A long helical surface offers a binder little to bury itself in, so grip has to be assembled from shallow nonpolar patches and the polar side chains around them. That is the problem posed by the flagellar protein FliJ from Nitrospina sp., met here by a 66-residue minibinder with two helices. Every structure and every change in binding described below is computed, not measured.

Target sequence: MAPEPWGDILMKFRLDSLLKLRTNQERLEQLGLAKIQAHLIKQQQELDVIDSGKRRSQASLKQKWSRPIQSDTLILYHNFERGLQANQEKQEKVVAATEEQAVAQRAELTEAMRKRRMLQILKEKEYLRLKKQEQKTETAFLDEIASNQWLMRSR

Starting binder: MTKEEKKTAREFAKLFLERIDPMEELVNEQEKKDPGDPSDSSLSLFKSYREMFKEARKQARKILKR

Here is the predicted structure of the unmutated complex.
Amino acid sequence: MAPEPWGDILMKFRLDSLLKLRTNQERLEQLGLAKIQAHLIKQQQELDVIDSGKRRSQASLKQKWSRPIQSDTLILYHNFERGLQANQEKQEKVVAATEEQAVAQRAELTEAMRKRRMLQILKEKEYLRLKKQEQKTETAFLDEIASNQWLMRSR
Amino acid sequence: MTKEEKKTAREFAKLFLERIDPMEELVNEQEKKDPGDPSDSSLSLFKSYREMFKEARKQARKILKR
Repeated sequence: MAPEPWGDILMKFRLDSLLKLRTNQERLEQLGLAKIQAHLIKQQQELDVIDSGKRRSQASLKQKWSRPIQSDTLILYHNFERGLQANQEKQEKVVAATEEQAVAQRAELTEAMRKRRMLQILKEKEYLRLKKQEQKTETAFLDEIASNQWLMRSR
Repeated sequence: MTKEEKKTAREFAKLFLERIDPMEELVNEQEKKDPGDPSDSSLSLFKSYREMFKEARKQARKILKR
């Protein structure tokens, strides 16, 4: 076991080291979240492209529906719309999966923030304890000096 | 099919091709902006679009040849 007189110094050094480690971990989790959020924006933009294409295709078809349409032509339009729908459903799943990743990463960041905050509070409490101890030691020393000066003056 | 029915089918096939051209441009522009990592799902999506446009054009051209 470490000697009792040196425990305060070793504890302060360990807390500083642990705080630095957890600060770095928090930063890494924050960067990871930012990366997932950028990926989510990209995936949503790709979904918007699909949605725009569907709106354009539907408007075009309505404009021409007044004429008889042959079965081969209807199959062409139907197959293309099915393909668009399949790609949209696939992209929606990717967006949902990326959203789940963002939720999980936000939870990791929150935990890292909590762990760093707990060490920050502990370090602040230790600093105040040491500062108060230093004030007591200084006050006792100054009182001793004043007391000795008073005794020397009375002799 | 009658002569008139074939003409109508060709007209709709031409209209179809005219309408998918700008959609393909939008997809291609999005791919240029962000071509995606070969290891992620974005590459698979752009490949799926290319195959969809290719098949749709193939079928439309069959109608135009009749």

The binder lies along two target helices. Its Phe16, Ile20, Met52, Phe53 and Ala56 gather around target Phe80, while its Leu45, Ser48 and Tyr49 meet target Asn87. Salt bridges to target Lys42, Arg67 and Asp72 mark the ends of the interface. Each mutant is made from, and compared with, the parent sequence, meaning the best design at that point.

The first mutant is S41N + M52V. Binder Ser41 only grazes target Gln43 and Val94, whereas Met52, midway along the second helix, lies across target Phe80, Gly83 and Leu84. The pair is predicted to destabilize the complex and is dropped. Asn41 finds no regular partner. Val52 keeps the same three neighbours, but binder Met23 loses target Leu84, among other shifts along the first helix. A short, branched valine may cover the space over the glycine less well, though either replacement could be responsible.

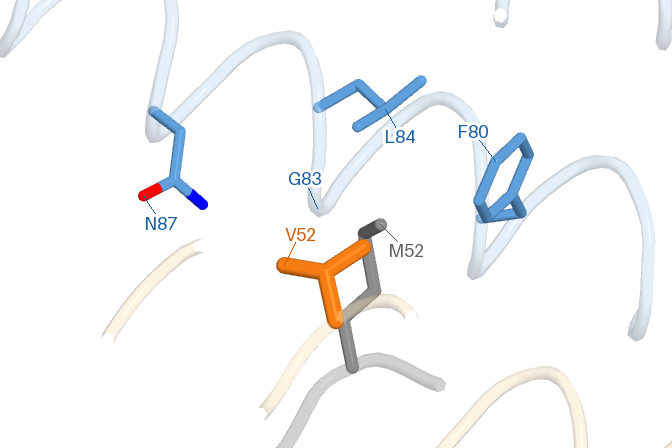
M52V beside target Phe80, Gly83 and Leu84, with the old side chain gray, the new one orange and target residues blue. In every panel, a dashed line is a polar contact in that particular model; a bond that most other predictions lack is treated as absent in the text.

L45V + M52A shortens two side chains of the second helix: Leu45, which rests against target Asn87 and Gln91, and Met52 on the target's Phe80 patch. This mutant is expected to be a far weaker binder. It cannot be placed reliably on the target, so there are no new contacts to read. Removing nonpolar bulk at two points on one face probably leaves too little to seat the helix.

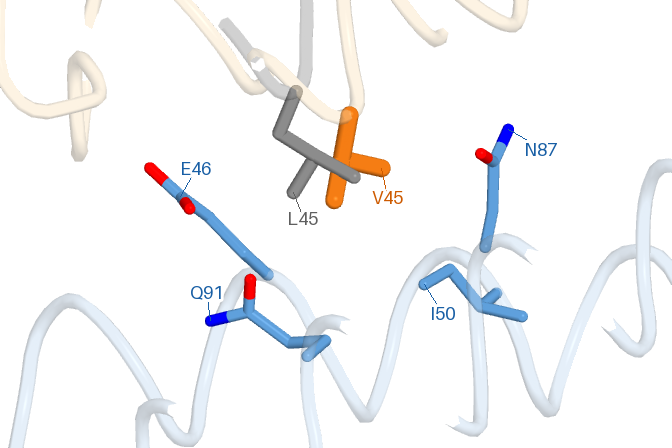
L45V, overlaid on the parent's pose, with target Glu46, Ile50, Asn87 and Gln91.

In L26I + I63D, the binder's Leu26 starts out against target Val49, and its Ile63, near the C-terminus, against target Asp72 and Leu76. The result is far inferior by the score, again without a dependable binding geometry. The aspartate is the likelier culprit, since it would remove a hydrophobic contact and put one carboxylate beside another, but the isoleucine is not tested alone.

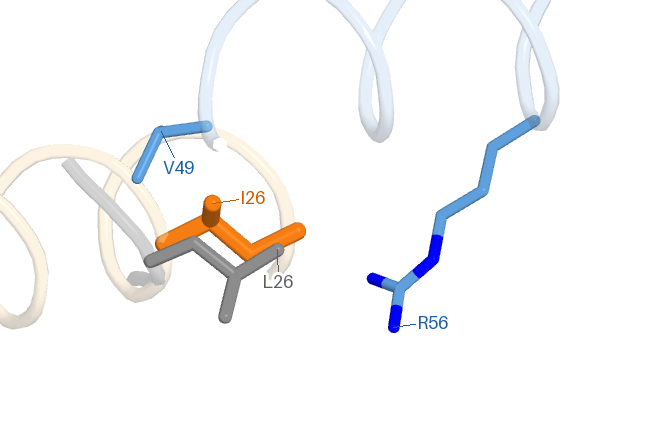
L26I, overlaid on the parent's pose, with target Val49 and Arg56.

D34F + Y49L replaces the loop aspartate that forms a salt bridge with target Lys42, and the second-helix tyrosine that lies against target Ile50 and Asn87. Together they are predicted to stabilize the complex, and this mutant becomes the parent sequence. Phe34 leans on target Lys42 without the charge pair, and Leu49 retains target Asn87. Binder Leu45 now reaches target Ile50, and binder Gln30 hydrogen-bonds to target Gln45. The smaller leucine may let its neighbours settle closer, though the gain cannot be divided between the two replacements.

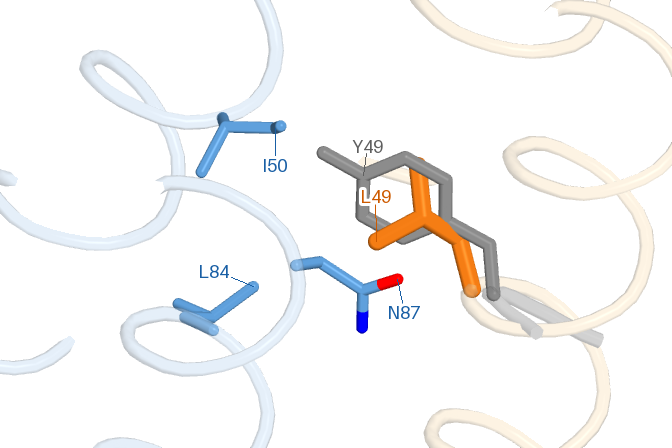
Y49L with target Ile50, Leu84 and Asn87.

T8G + K14R moves to the binder's first helix, where Thr8 touches target Arg67 and Lys14 has no consistent partner. Predicted binding is essentially unchanged, and the parent sequence stays. Gly8 just brushes target Trp65 and Arg67, and Arg14 remains free. The threonine contact seems dispensable, or else is offset by small gains, such as binder Phe12 settling against target Tyr77.

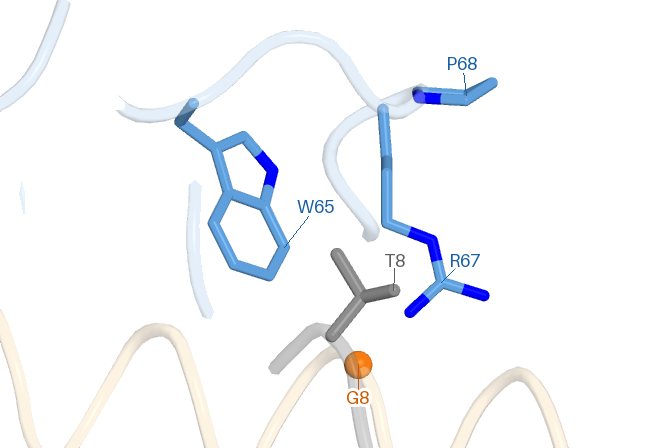
T8G with target Trp65, Arg67 and Pro68.

S42E + S48H exchanges two serines early in the second helix. In the parent sequence, Ser42 hydrogen-bonds to target Glu46 and Ser48 to target Asn87. A large destabilization is predicted. Both bonds disappear: Glu42 makes no lasting contact, and His48 only skims target Asn87 and Lys90. Small hydroxyl groups probably suit these close polar approaches, and the new glutamate may also be repelled by target Glu46.

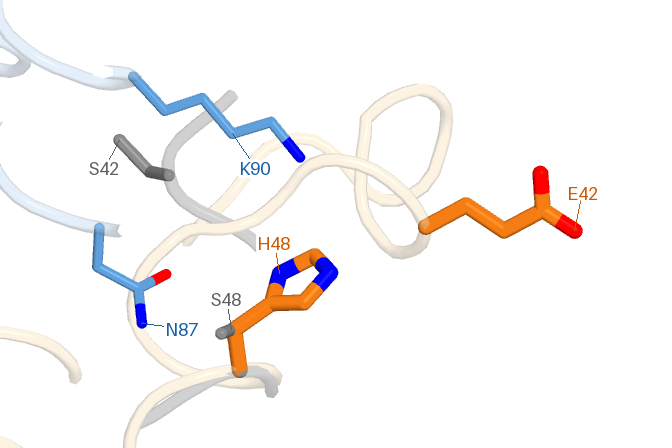
S42E + S48H near target Asn87 and Lys90, with the parent binder overlaid on the new pose.

F16I + S42R changes the same serine, the partner of target Glu46, along with binder Phe16, whose ring sits among target Leu76, Tyr77 and Phe80. Binding is expected to be much weaker, and no trustworthy arrangement of the complex emerges. Isoleucine is unlikely to span the three residues that the ring covers. Arginine would complement the target's glutamate in charge, but it may be too long here, or simply unable to make up for the missing ring.

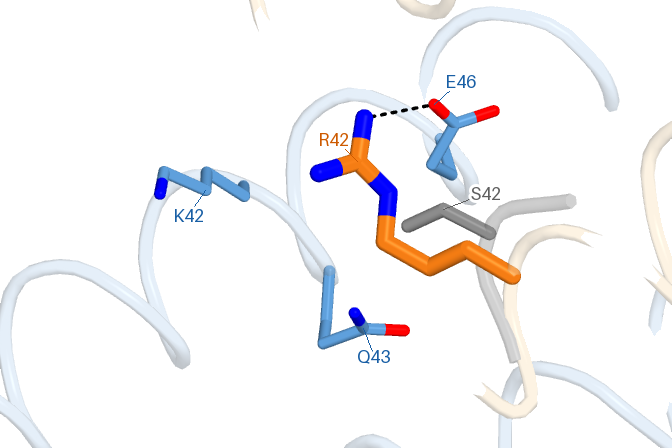
S42R with target Lys42, Gln43 and Glu46.

S41G + L45Y alters binder Ser41, at the fringe of target Gln43 and Val94, and Leu45, now nestled among target Glu46, Ile50 and Asn87. By the score, this mutant is inferior. Tyr45 keeps the first two neighbours and hydrogen-bonds to the backbone of target Glu46, but loses target Asn87; Gly41 holds nothing. The tyrosine may fit less well despite its extra bond, or glycine may loosen the start of the helix.

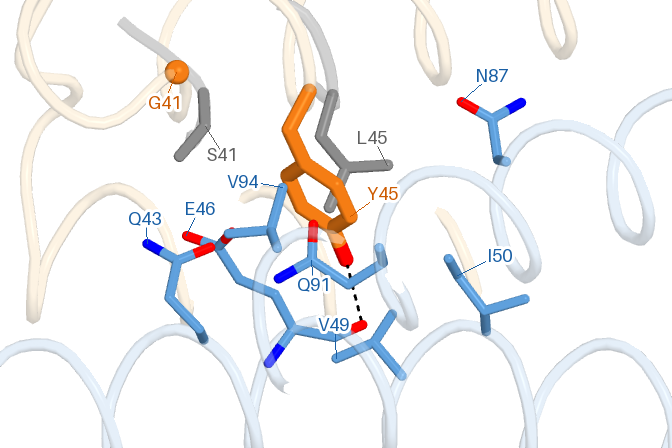
S41G + L45Y with target Gln43, Glu46, Ile50, Asn87 and Val94.

K33A + D37K changes charges in and beside the binder's loop, where Lys33 lightly touches target Gln45 and Asp37 target Lys42. The complex is predicted to be about as stable as before. Neither new residue holds a contact, which suggests that these peripheral charges contribute little.

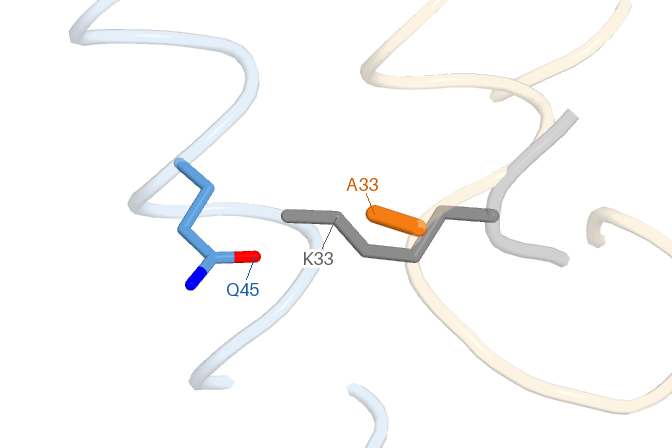
K33A with target Gln45.

M23V + A56S returns to the central patch. Binder Met23 reaches target Gly53, Phe80 and Leu84, and binder Ala56 abuts the same phenylalanine. The mutant is level with the parent sequence by the score and is not kept. Val23 retains only target Gly53, while Ser56 sits loosely by target Leu76 and Phe80. Compensation may come from binder Ala60 meeting target Leu76 and a new backbone hydrogen bond between binder Phe16 and target Tyr77.

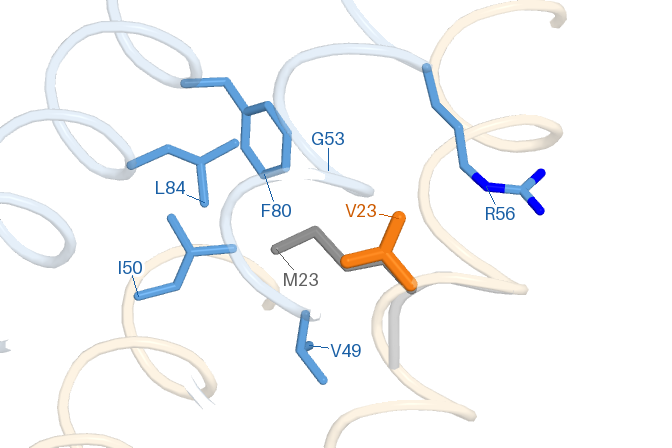
M23V with target Val49, Gly53, Phe80 and Leu84.

In F34L + D37E, both binder positions face target Lys42, with Phe34 lying against it and Asp37 scarcely reaching it. No real change in binding is expected. Leu34 makes only glancing contact with target Lys42 and Glu46, and Glu37 is unengaged, but binder Pro35 takes over against the lysine. The loop apparently has more than one way to cover this spot.

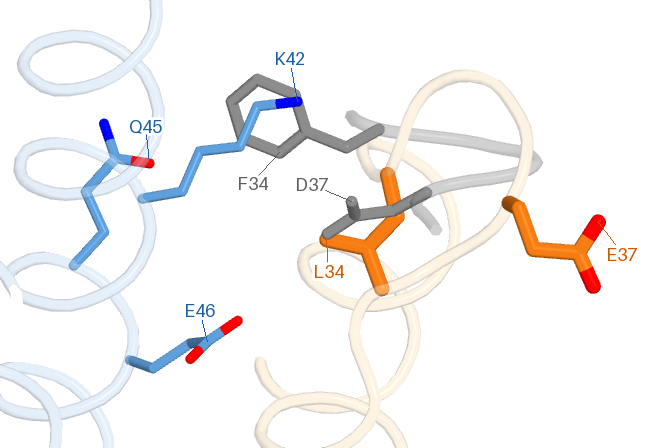
F34L + D37E with target Lys42, Gln45 and Glu46.

E4H + K33R acts at the two ends of the first helix, where Glu4 forms a salt bridge with target Arg67 and Lys33 grazes target Gln45. The pair is predicted neither to stabilize nor to destabilize the complex. His4 gives up the bridge, and Arg33 stays as marginal as the lysine. An ion pair at the rim, in competition with water, is probably worth little.

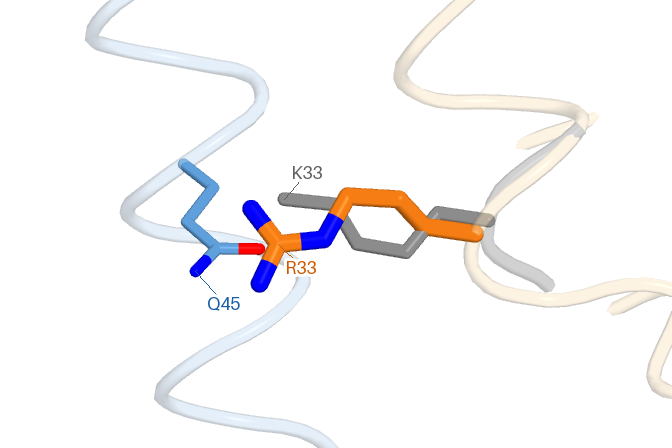
K33R with target Gln45.

E11V + F12K replaces binder Glu11, also paired with target Arg67, and Phe12, which lies on target Trp65, Ile69 and Thr73 and has a backbone hydrogen bond to target Tyr77. This mutant is expected to bind about as well as the parent sequence, which is retained. Val11 loses the bridge, but Lys12 preserves everything except the contact with target Ile69. Its methylene chain plausibly stands in for part of the ring, and a backbone bond needs no particular side chain.

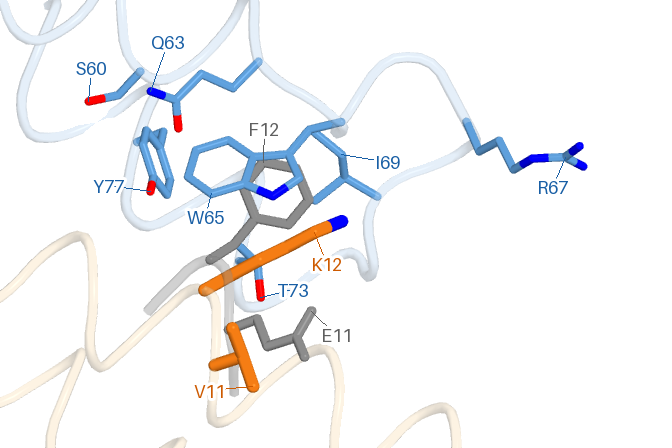
E11V + F12K with target Trp65, Arg67, Ile69, Thr73 and Tyr77.

E5F + I20T involves two light contacts on the first helix, Glu5 with target Gln70 and Ile20 with target Phe80. The prediction is for a weaker binder. Both new residues make contact, Phe5 with target Pro68 and Gln70 and Thr20 with target Phe80. However, binder Met23 shifts from target Phe80 and Leu84 toward Val49 and Ser52, and binder Gln30 loses its hydrogen bond. The cost may lie in a displaced helix or in a hydroxyl brought into the nonpolar cluster; the contacts do not settle it.

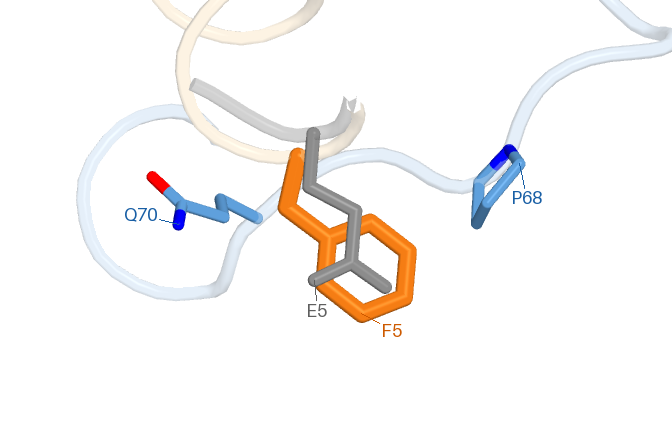
E5F with target Pro68 and Gln70.

P22D + M52H replaces a proline within the first helix, barely in reach of target Arg56, and the methionine over target Phe80, Gly83 and Leu84. The mutant is superior by the score and becomes the parent sequence. His52 keeps all three contacts and adds a hydrogen bond to the backbone of target Phe80, while Asp22 remains at the edge of target Arg56. A flat imidazole plausibly covers the glycine as valine and alanine would not, and satisfies the exposed backbone too. Removing the proline, or placing an acid near the arginine, could also contribute.

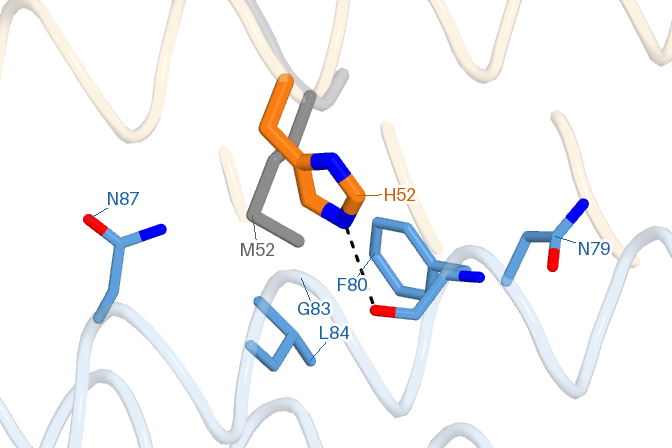
M52H with target Phe80, Gly83 and Leu84.

Q30L + L45F changes binder Gln30, which hydrogen-bonds to target Gln45 and lies against it and Glu46, and binder Leu45, surrounded by target Glu46, Ile50, Asn87 and Gln91. Predicted stability hardly moves, so neither replacement is carried forward. Leu30 keeps the packing, and binder Lys33 supplies a hydrogen bond to target Gln45 instead. Phe45 holds all its neighbours but target Asn87. A ring therefore seems tolerable here, which points to the hydroxyl or the accompanying glycine as the trouble in the earlier tyrosine mutant.

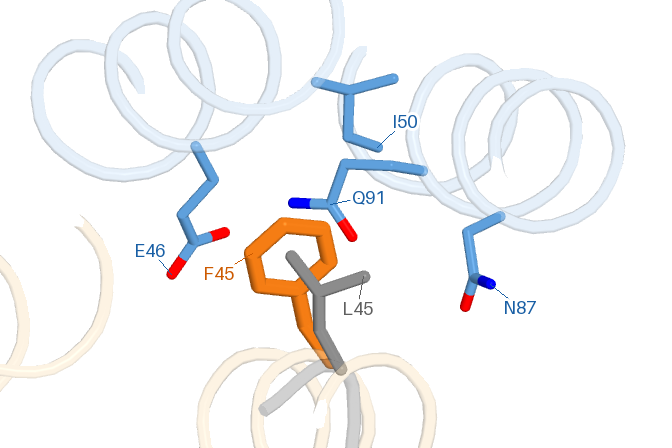
L45F with target Glu46, Ile50, Asn87 and Gln91.

The best design overall carries P22D + D34F + Y49L + M52H. Its interface is modelled with confidence, and it is expected to be a far stronger binder than the starting design.

Final binder: MTKEEKKTAREFAKLFLERIDDMEELVNEQEKKFPGDPSDSSLSLFKSLREHFKEARKQARKILKR

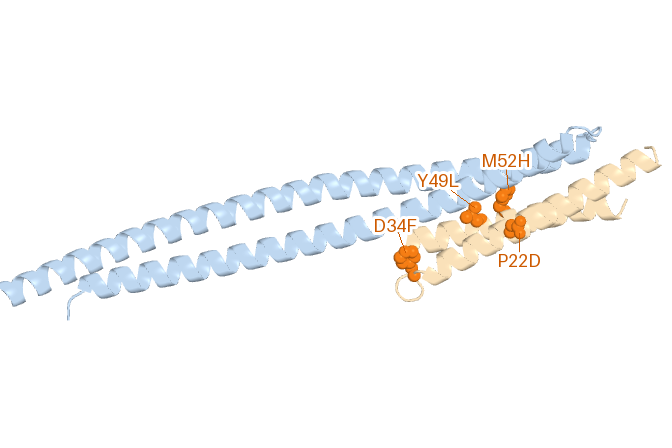
The whole final complex, with the target pale blue, the binder pale orange and the side chains of P22D + D34F + Y49L + M52H as orange spheres.

Because the replacements come in pairs, what this target wants at any one position remains an inference. The predictions favor a hydrophobic cluster around target Leu76, Tyr77, Phe80 and Leu84, built from binder Phe16, Ile20 and Phe53 and extended by a nonpolar residue at 63. Binder position 52 does best with a side chain large enough to cover target Gly83, with histidine adding a bond to the backbone. Toward target Ile50 and Asn87, they favor leucine at binder position 49 and leucine or phenylalanine at 45, beside serines at 42 and 48 that hydrogen-bond to target Glu46 and Asn87.

They disfavor shrinking binder positions 45 and 52 together, enlarging those serines, and designs that lose the ring at 16 or put an acid at 63. Both mutants that replace binder Ser41 also fare worse, so it is safer kept. The binder's loop positions 34 and 37 and its salt bridges to target Arg67 are forgiving, and an added contact alone is no assurance of better predicted binding.